# Mutating a nanobody against a HicB-like antitoxin

The site on this HicB-like antitoxin domain poses a mixed chemical problem. Small and nonpolar residues line a helix and its neighboring loops, while the adjoining strands mix hydroxyl groups with both positive and negative charges. A binder has to cover the nonpolar surface without burying polar groups that lack a partner.

Target sequence: MAKYTIILEPNDPQEGYTIRVPALPGCVTYGRTKKEALARAKEAIEGFIEGLEKAGEPVPEEITPVEMDTVTV

Starting nanobody (VHH): QVQLVESGGGLVQAGASLRLSCAASGSLDGVDILSMGWYRQAPGKQRELVAAIEVEKGITNYADSVKGRFTISRDRAKNMVYLQMNSLKPEDTAVYYCNFFIPSGGRYSISWGQGTQVTVSS

The predicted pose of the binder on its target:
């Protein structure tokens, strides 16, 4: 089973979360709650991968971990 | 079903610019496009990502080989995606395909265009 890092971005002041998948540019979706967003992320990733495979495109794998950090200014 | 048509390809000299356009036709009414992109395939090579844009927030991704030279943009009202290609090199010669990432029929899928040829001569 492949794993993909997702980024959940709150849509403040709007409700919900936008999900992006760094290893799959263009694979995005939205959910009103974190639980919904995670469920929709799985479906979006599966559909995106299927779309790439049908076009004969290699499916990117997540080789380098995504890192998060902060800088005080 | 969504049908995508690319235009704007052609034969140009190295250093020139081209602007590719991709329009959706057919049954796009009421479908929210989540993202749009451009891929390319040179002879004997695998199709590779060139650029992608998330429709709602405008977040872009580019292949390293085109950063600073190519710009992806979209027109949300017209459901169009564009690729401005500047400082073209012979290595950019390929068939360019657009795609849309769409939630359709309760499923997510990619619709692909038929491709447009870009040829860059020395």
């Amino acid at each position: 089973m492949a794993k993909y890092t997702i980024i959940l971005e709150p849509n403040d002041p709007q409700e919900g979360y936008t999900i992006r998948v760094p290893a799959l540019p263009g694979c995005v979706t939205y959910g009103r709650t974190k639980k919904e967003a995670l469920a929709r992320a799985k479906e979006a990733i599966e559909g995106f991968i299927e779309g790439l495979e049908k076009a004969g495109e290699p499916v990117p794998e997540e080789i380098t971990p995504v890192e998060m950090d902060t800088v005080t200014v | 079903q969504v049908q995508l048509v690319e235009s704007g390809g052609g034969l140009v000299q190295a250093g020139a610019s081209l602007r590719l356009s991709c329009a959706a036709s057919g049954s796009l009414d009421g479908v929210d496009i989540l993202s749009m992109g451009w891929y390319r395939q040179a002879p004997g090579k695998q199709r590779e990502l060139v650029a992608a844009i998330e429709v709602e927030k405008g977040i872009t991704n580019y292949a390293d080989s085109v950063k600073g030279r190519f710009t992806i943009s979209r027109d949300r009202a017209k459901n169009m995606v564009y690729l401005q290609m500047n400082s073209l090199k012979p290595e950019d010669t390929a068939v360019y395909y657009c795609n849309f990432f769409i939630p359709s029929g309760g499923r997510y899928s990619i619709s692909w265009g038929q491709g447009t040829q870009v040829t860059v001569s020395s």

Structures and changes in binding are computational predictions, unconfirmed by measurement. Residues are numbered sequentially along each chain, without an antibody numbering scheme. Every mutation is in the nanobody, and each design is compared with the parent sequence, meaning the best one up to that point.

## Design 1: F101→I

F101→I, in CDR3, is predicted to destabilize the complex severely. The original ring rests against target C27, A44 and F48, bridging a loop and the helix. With isoleucine, the model finds no reliable binding arrangement. Hydrophobicity alone seems insufficient here, perhaps because a shorter, branched side chain cannot span the same surface.

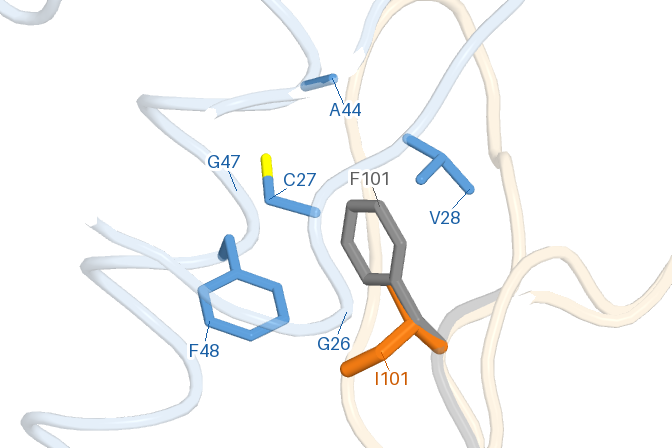
F101→I, overlaid on the parent pose near target C27, A44 and F48, with the old side chain gray, the new one orange and target residues blue. Dashes in these pictures mark polar contacts in a single prediction; the text goes by what most predictions agree on, which may be fewer bonds.

## Design 2: S35→E and Y108→W

With S35→E in CDR1 and Y108→W in CDR3, the nanobody is far less likely to bind, by the model. In the parent, S35 hydrogen-bonds to the backbone of target G26, while Y108 hydrogen-bonds to target T29 and lies against E43 and A44. Both replacements are bulkier and could crowd these sites, but the variant cannot be placed confidently and neither mutation is isolated.

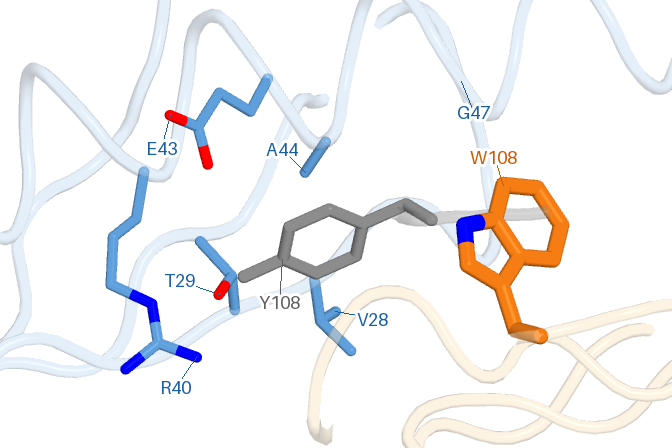
Y108→W, overlaid on the parent pose near target T29, E43 and A44.

## Design 3: N61→D and Y108→F

Pairing N61→D in CDR2 with Y108→F is predicted to destabilize the complex greatly. The first puts a charge where asparagine meets nonpolar target P25, and the second removes the hydroxyl that bonds to target T29. Either could be costly, and no dependable pose emerges to distinguish them.

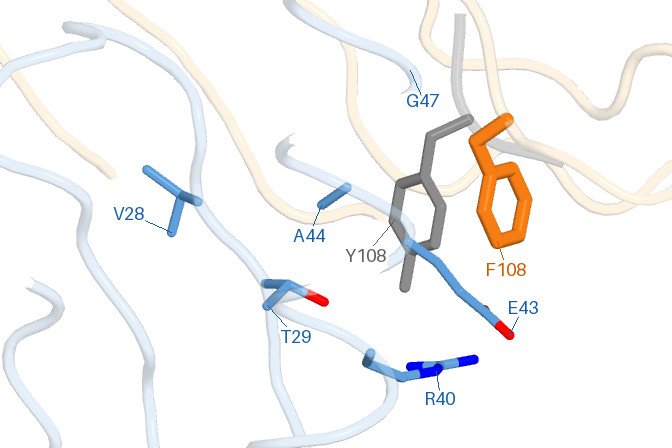
Y108→F beside target T29, E43 and A44.

## Design 4: E56→F

E56→F, in CDR2, makes the nanobody more likely to bind, by the model. The glutamate has no persistent partner, and the phenylalanine only grazes target N11, Q14 and T18. Such light contact does not fully explain the gain, though replacing an unpaired charge with a nonpolar ring may ease burial of this loop. F56 is carried forward.

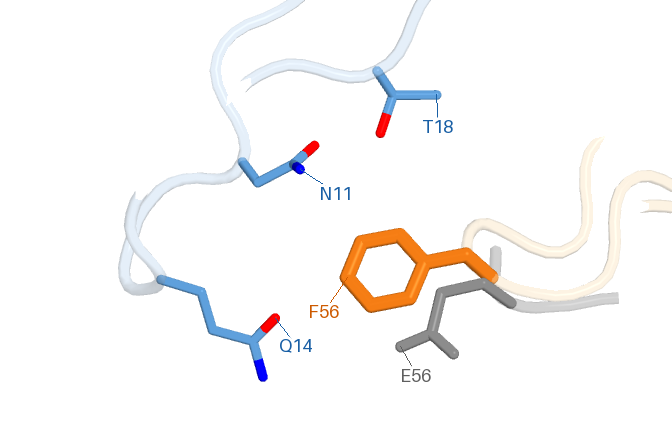
E56→F near target N11, Q14 and T18.

## Design 5: V55→S and K57→R

Together, the CDR2 mutations V55→S and K57→R are predicted to stabilize the complex. The lysine forms a salt bridge with target E9 and touches T18. Arginine keeps that bridge and adds hydrogen bonds to target N11, T18 and the P10 backbone, as suits a guanidinium group that donates in several directions. Binder F56 now settles against target T18, V28 and T29, while binder E54 loses contact with target R20.

Position 55 has no lasting contact before or after, but serine could influence the loop's shape, so the credit belongs to the pair. Both mutations enter the parent sequence.

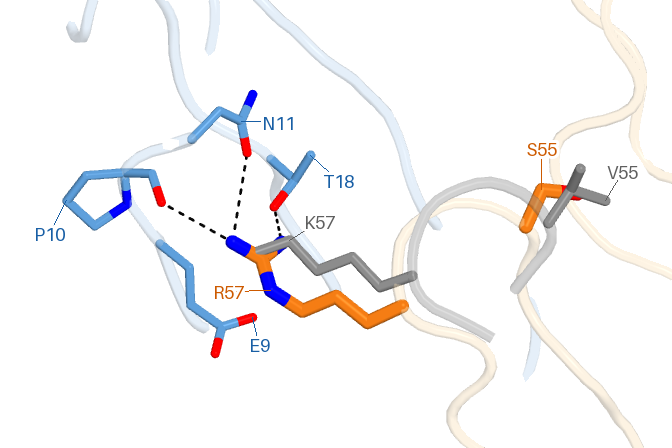
V55→S and K57→R, with target E9, P10, N11 and T18.

## Design 6: R57→N and Y108→F

R57→N with Y108→F leaves the nanobody less likely to bind, by the model. Short, neutral asparagine gives up the arginine's salt bridge and hydrogen bonds, only brushing target T18 and R20. Binder F56 also slips off target T18, V28 and T29. F108 keeps the ring contacts with target T29, E43 and A44 but loses the hydrogen bond. A new salt bridge from binder E54 to target R20 apparently fails to compensate.

Because F108 is compatible with a bound pose here, the missing hydroxyl may not be the whole explanation for design 3.

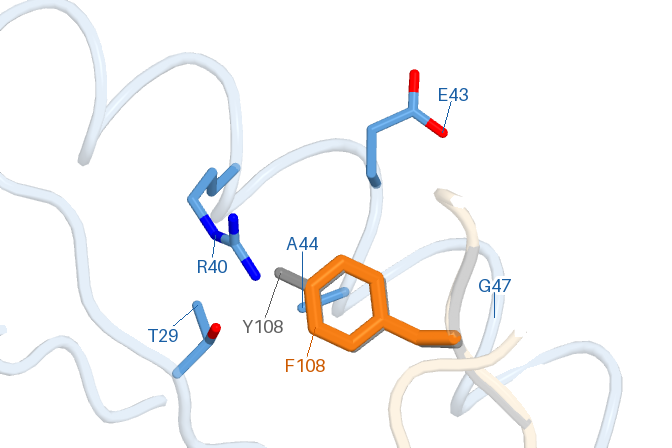
Y108→F alongside target T29, R40, E43 and A44.

## Design 7: F56→Y and Y108→G

A large destabilization is predicted for F56→Y combined with Y108→G. Of F56's target partners, T18, V28, T29 and Y30, tyrosine retains only Y30. Glycine removes the ring at 108 and merely skims target G47. Binder R57 loses its bond to target T18, and framework W112 loses its hold on target G51 and L52. Although binder R107 gains a salt bridge with target E46, the interface appears to loosen around both mutations.

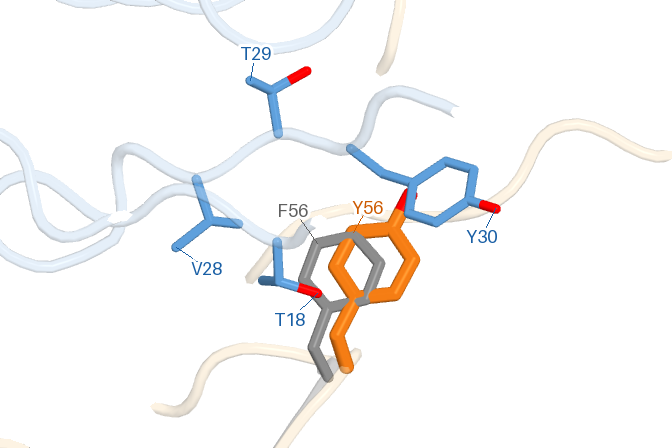
F56→Y near target T18, V28, T29 and Y30.

## Design 8: G58→D

G58→D, in CDR2, leaves the predicted stability of the complex about the same. Neither residue engages the target consistently, which probably explains why a charge is tolerated. The parent keeps G58.

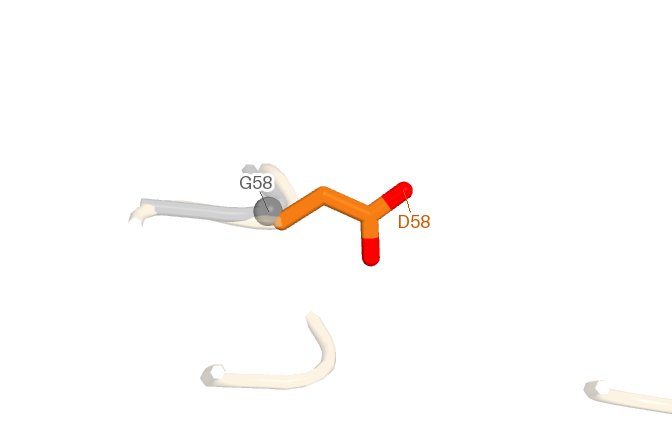
G58→D, with no target residue close enough to be drawn.

## Design 9: R57→A and N61→M

The nanobody carrying R57→A and N61→M is much less likely to bind, by the model. Methionine preserves the contact with target P25, but alanine reaches none of the arginine's partners on the target: E9, P10, N11 and T18. Binder F56 again loses target T18, V28 and T29. The parallel with design 6 suggests that R57 helps seat the neighboring ring, although both designs carry a second mutation.

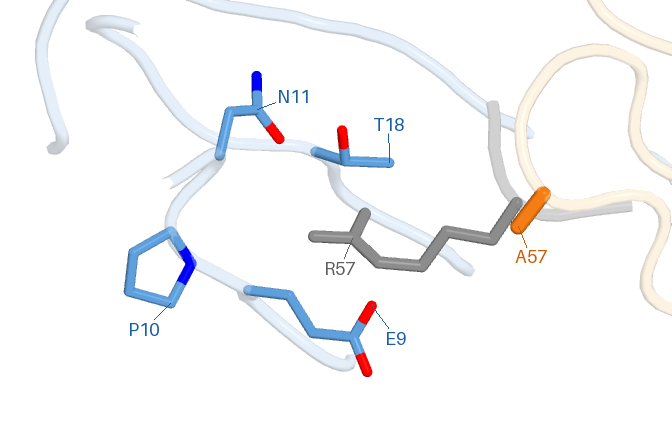
R57→A near target E9, P10, N11 and T18.

## Design 10: Y108→W and I110→M

Y108→W and I110→M, both in CDR3, are predicted to destabilize the complex sharply. In the parent, I110 fits against F48, G51 and L52 of the target helix. Methionine is more flexible, and tryptophan is broader than tyrosine and lacks its hydroxyl. A poorer fit along the helix is plausible, but the model yields no trustworthy pose to confirm it.

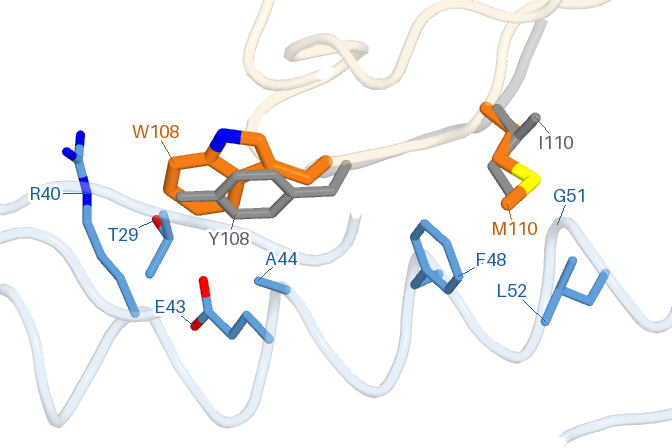
Y108→W and I110→M, with target T29, E43, A44, F48, G51 and L52.

## Design 11: S35→D and Y108→S

By the model, S35→D with Y108→S makes binding far less likely. Aspartate would bring a negative charge to the backbone of target G26 in place of a hydroxyl. Serine at 108 keeps a hydroxyl but probably cannot reach target T29 or cover E43 and A44. The variant's placement is too uncertain to check either idea.

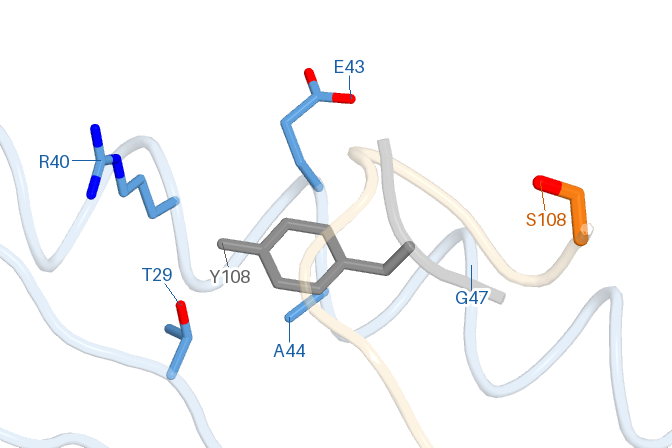
Y108→S, overlaid on the parent pose near target T29, E43 and A44.

## Design 12: S35→L and E54→Q

For S35→L plus E54→Q in CDR2, the prediction is a strongly destabilized complex with no well-defined pose. Leucine adds bulk beside target G26 and has no side-chain hydrogen-bonding group. Glutamine keeps the approximate shape of E54, which touches target V28, but removes a negative charge near target R20. Their separate effects remain unresolved.

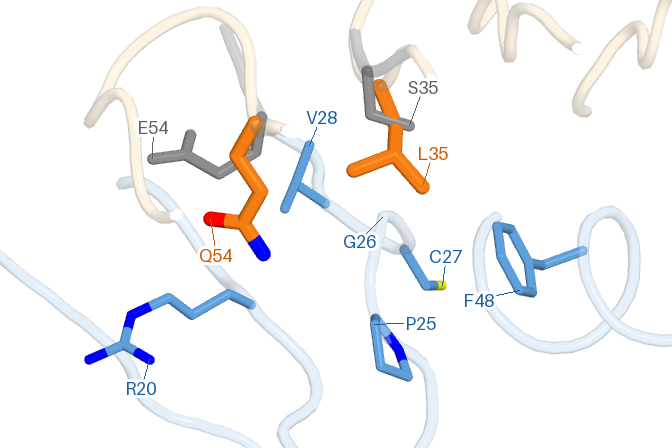
S35→L and E54→Q, overlaid on the parent pose near target R20, G26 and V28.

## Design 13: F56→D

F56→D alone is predicted to destabilize the complex greatly. Aspartate holds none of the ring's contacts with target T18, V28, T29 and Y30, and binder R57 loses its hydrogen bonds to target P10, N11 and T18. Together with design 4, this suggests that the strand surface prefers a nonpolar ring to a carboxylate, and that binder positions 56 and 57 support each other.

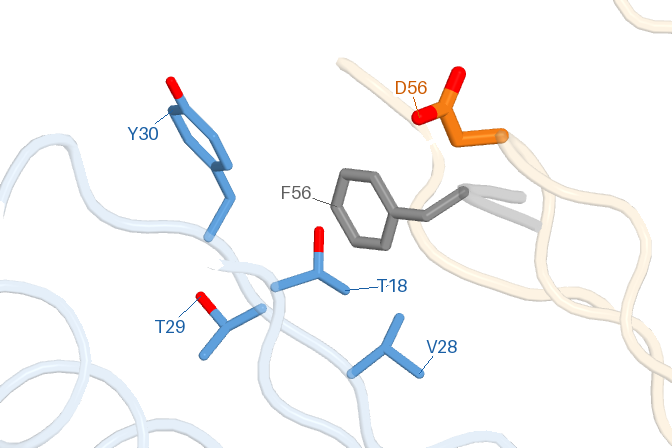
F56→D beside target T18, V28, T29 and Y30.

## Design 14: M36→Q and P103→Y

With M36→Q in CDR1 and P103→Y in CDR3, the nanobody is more likely to bind, by the model. Neither original residue has a stable contact with the target, nor does Q36. Y103, however, lies against target R40, and binder Y108 gains a hydrogen bond to the same arginine. An aromatic face is a good partner for arginine, which may account for the gain, but a contribution from Q36 cannot be excluded. Both mutations are carried forward.

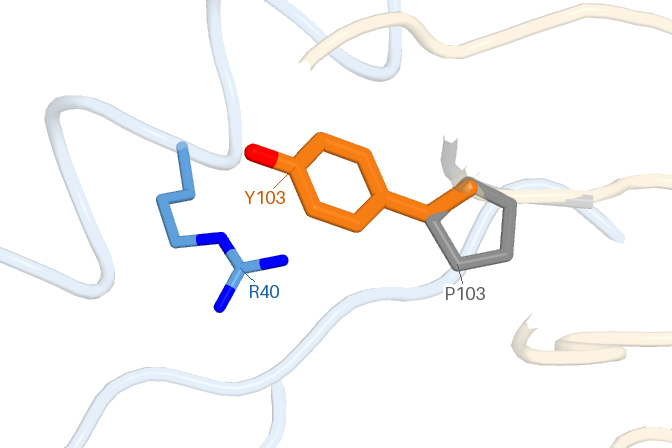
P103→Y next to target R40.

## Design 15: S35→G and Y108→K

S35→G with Y108→K is predicted to destabilize the complex severely, and the binding arrangement becomes uncertain. Glycine removes the small side chain facing target G26, so excess bulk cannot explain every loss involving position 35. Lysine might pair with target E43, but it gives up the ring and brings a positive charge near target R40, now a hydrogen-bond partner of Y108.

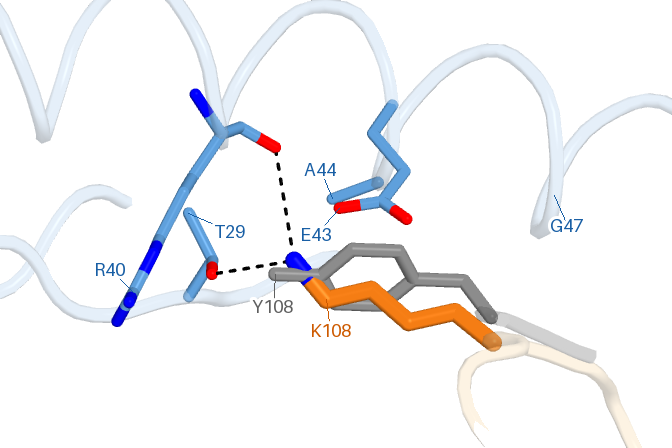
Y108→K near target T29, R40, E43 and A44.

## Design 16: R57→H and F101→I

Combining R57→H with F101→I makes binding much less likely, by the model, and leaves no credible pose. Histidine is shorter than arginine and mostly neutral, making it a doubtful partner for target E9. Isoleucine again removes the ring from target C27, A44 and F48. Since F101→I alone causes a large loss in design 1, little can be concluded about histidine.

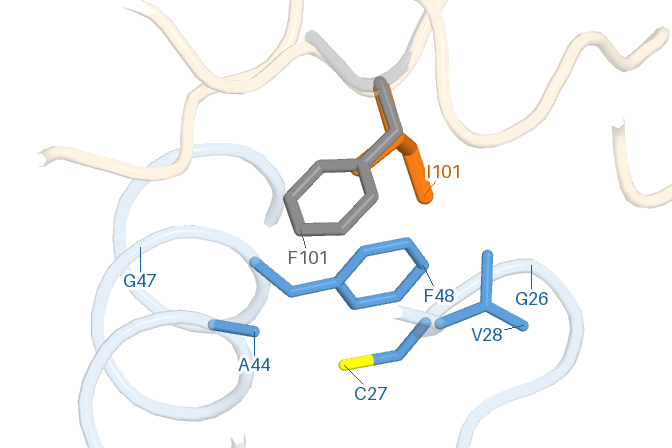
F101→I, overlaid on the parent pose near target C27, A44 and F48.

## Design 17: L34→D

A large predicted destabilization follows from L34→D in CDR1. Leucine and aspartate each make only marginal contact with target V28. Binder R57 loses its bond to target T18, while framework R47 gains a salt bridge and W112 a contact with target E57. These shifts do not explain the size of the loss. Leucine may support the CDR1 conformation, or a charge may be unfavorable beside the valine.

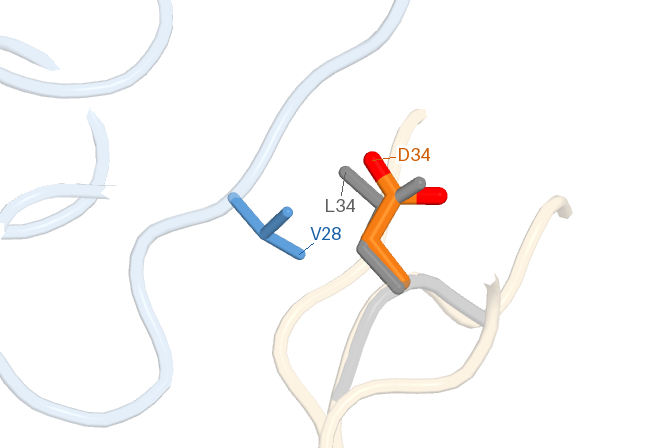
L34→D near target V28.

## Design 18: S109→L

S109→L, in CDR3, makes the nanobody about as likely to bind as the parent, by the model. Both side chains only brush target G47, so the added nonpolar surface seems to go unused. The mutation is not retained.

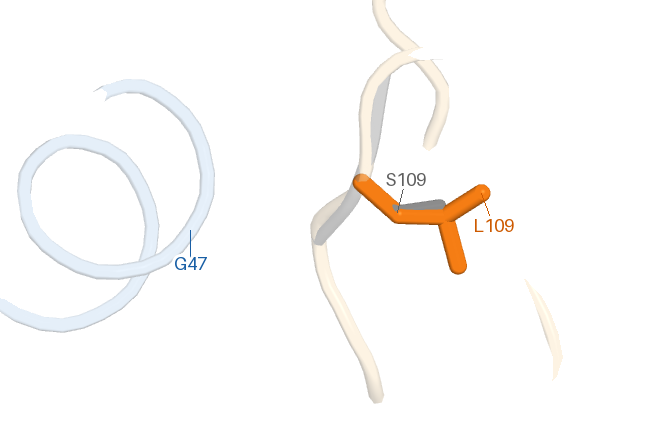
S109→L near target G47.

## Design 19: F56→V and F101→A

F56→V together with F101→A is predicted to destabilize the complex greatly. The pair shrinks one ring lying on target T18, V28, T29 and Y30 and another lying on target C27, A44 and F48. No convincing pose remains. Lost nonpolar coverage is a reasonable inference, though it cannot be divided between the sites.

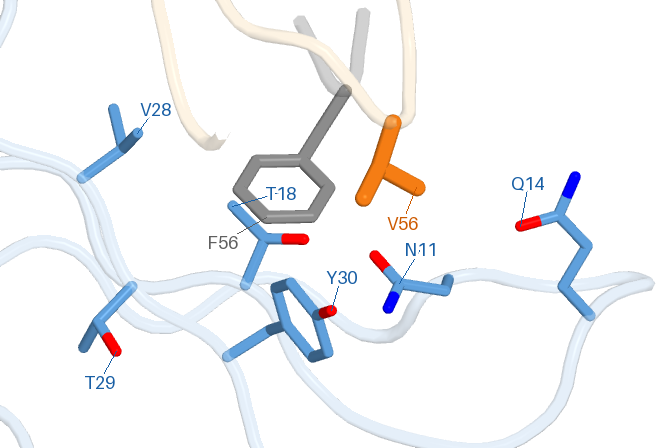
F56→V near target T18, V28, T29 and Y30.

## The resulting nanobody

Design 14 is the best overall, carrying M36→Q, V55→S, E56→F, K57→R and P103→Y. By the model, it is far more likely to bind than the starting nanobody, and its interface is predicted with confidence.

Final sequence: QVQLVESGGGLVQAGASLRLSCAASGSLDGVDILSQGWYRQAPGKQRELVAAIESFRGITNYADSVKGRFTISRDRAKNMVYLQMNSLKPEDTAVYYCNFFIYSGGRYSISWGQGTQVTVSS

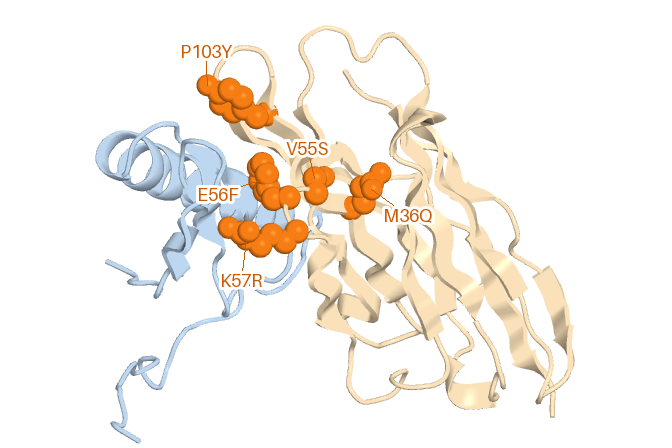
The whole final complex, with the target pale blue, the nanobody pale orange and side chains that differ from the start as orange spheres.

## What the predictions favor at this site

On the target's strands and adjoining loop, the predictions favor a nonpolar ring beside a long, positively charged hydrogen-bond donor. Binder F56 covers target T18, V28, T29 and Y30, while binder R57 links target E9, P10, N11 and T18.

Along the helix, they favor aromatic and branched nonpolar side chains. Binder F101 fills the space by target C27, A44 and F48, and binder I110 and W112 continue the coverage across target G51, L52 and A55. Binder Y108 supplies both a ring and a hydroxyl for target T29 and R40, with binder Y103 flanking that arginine. Near target G26, they favor keeping the small, polar S35. The evidence for S35, Y108 and I110 comes only from paired mutations.

The clearest changes to avoid are aspartate at binder position 34 or 56 and isoleucine at 101, each strongly unfavorable by itself in the model. Every design that replaces R57 also fares worse. Binder positions 58 and 109 tolerate the substitutions tried, but offer no predicted gain.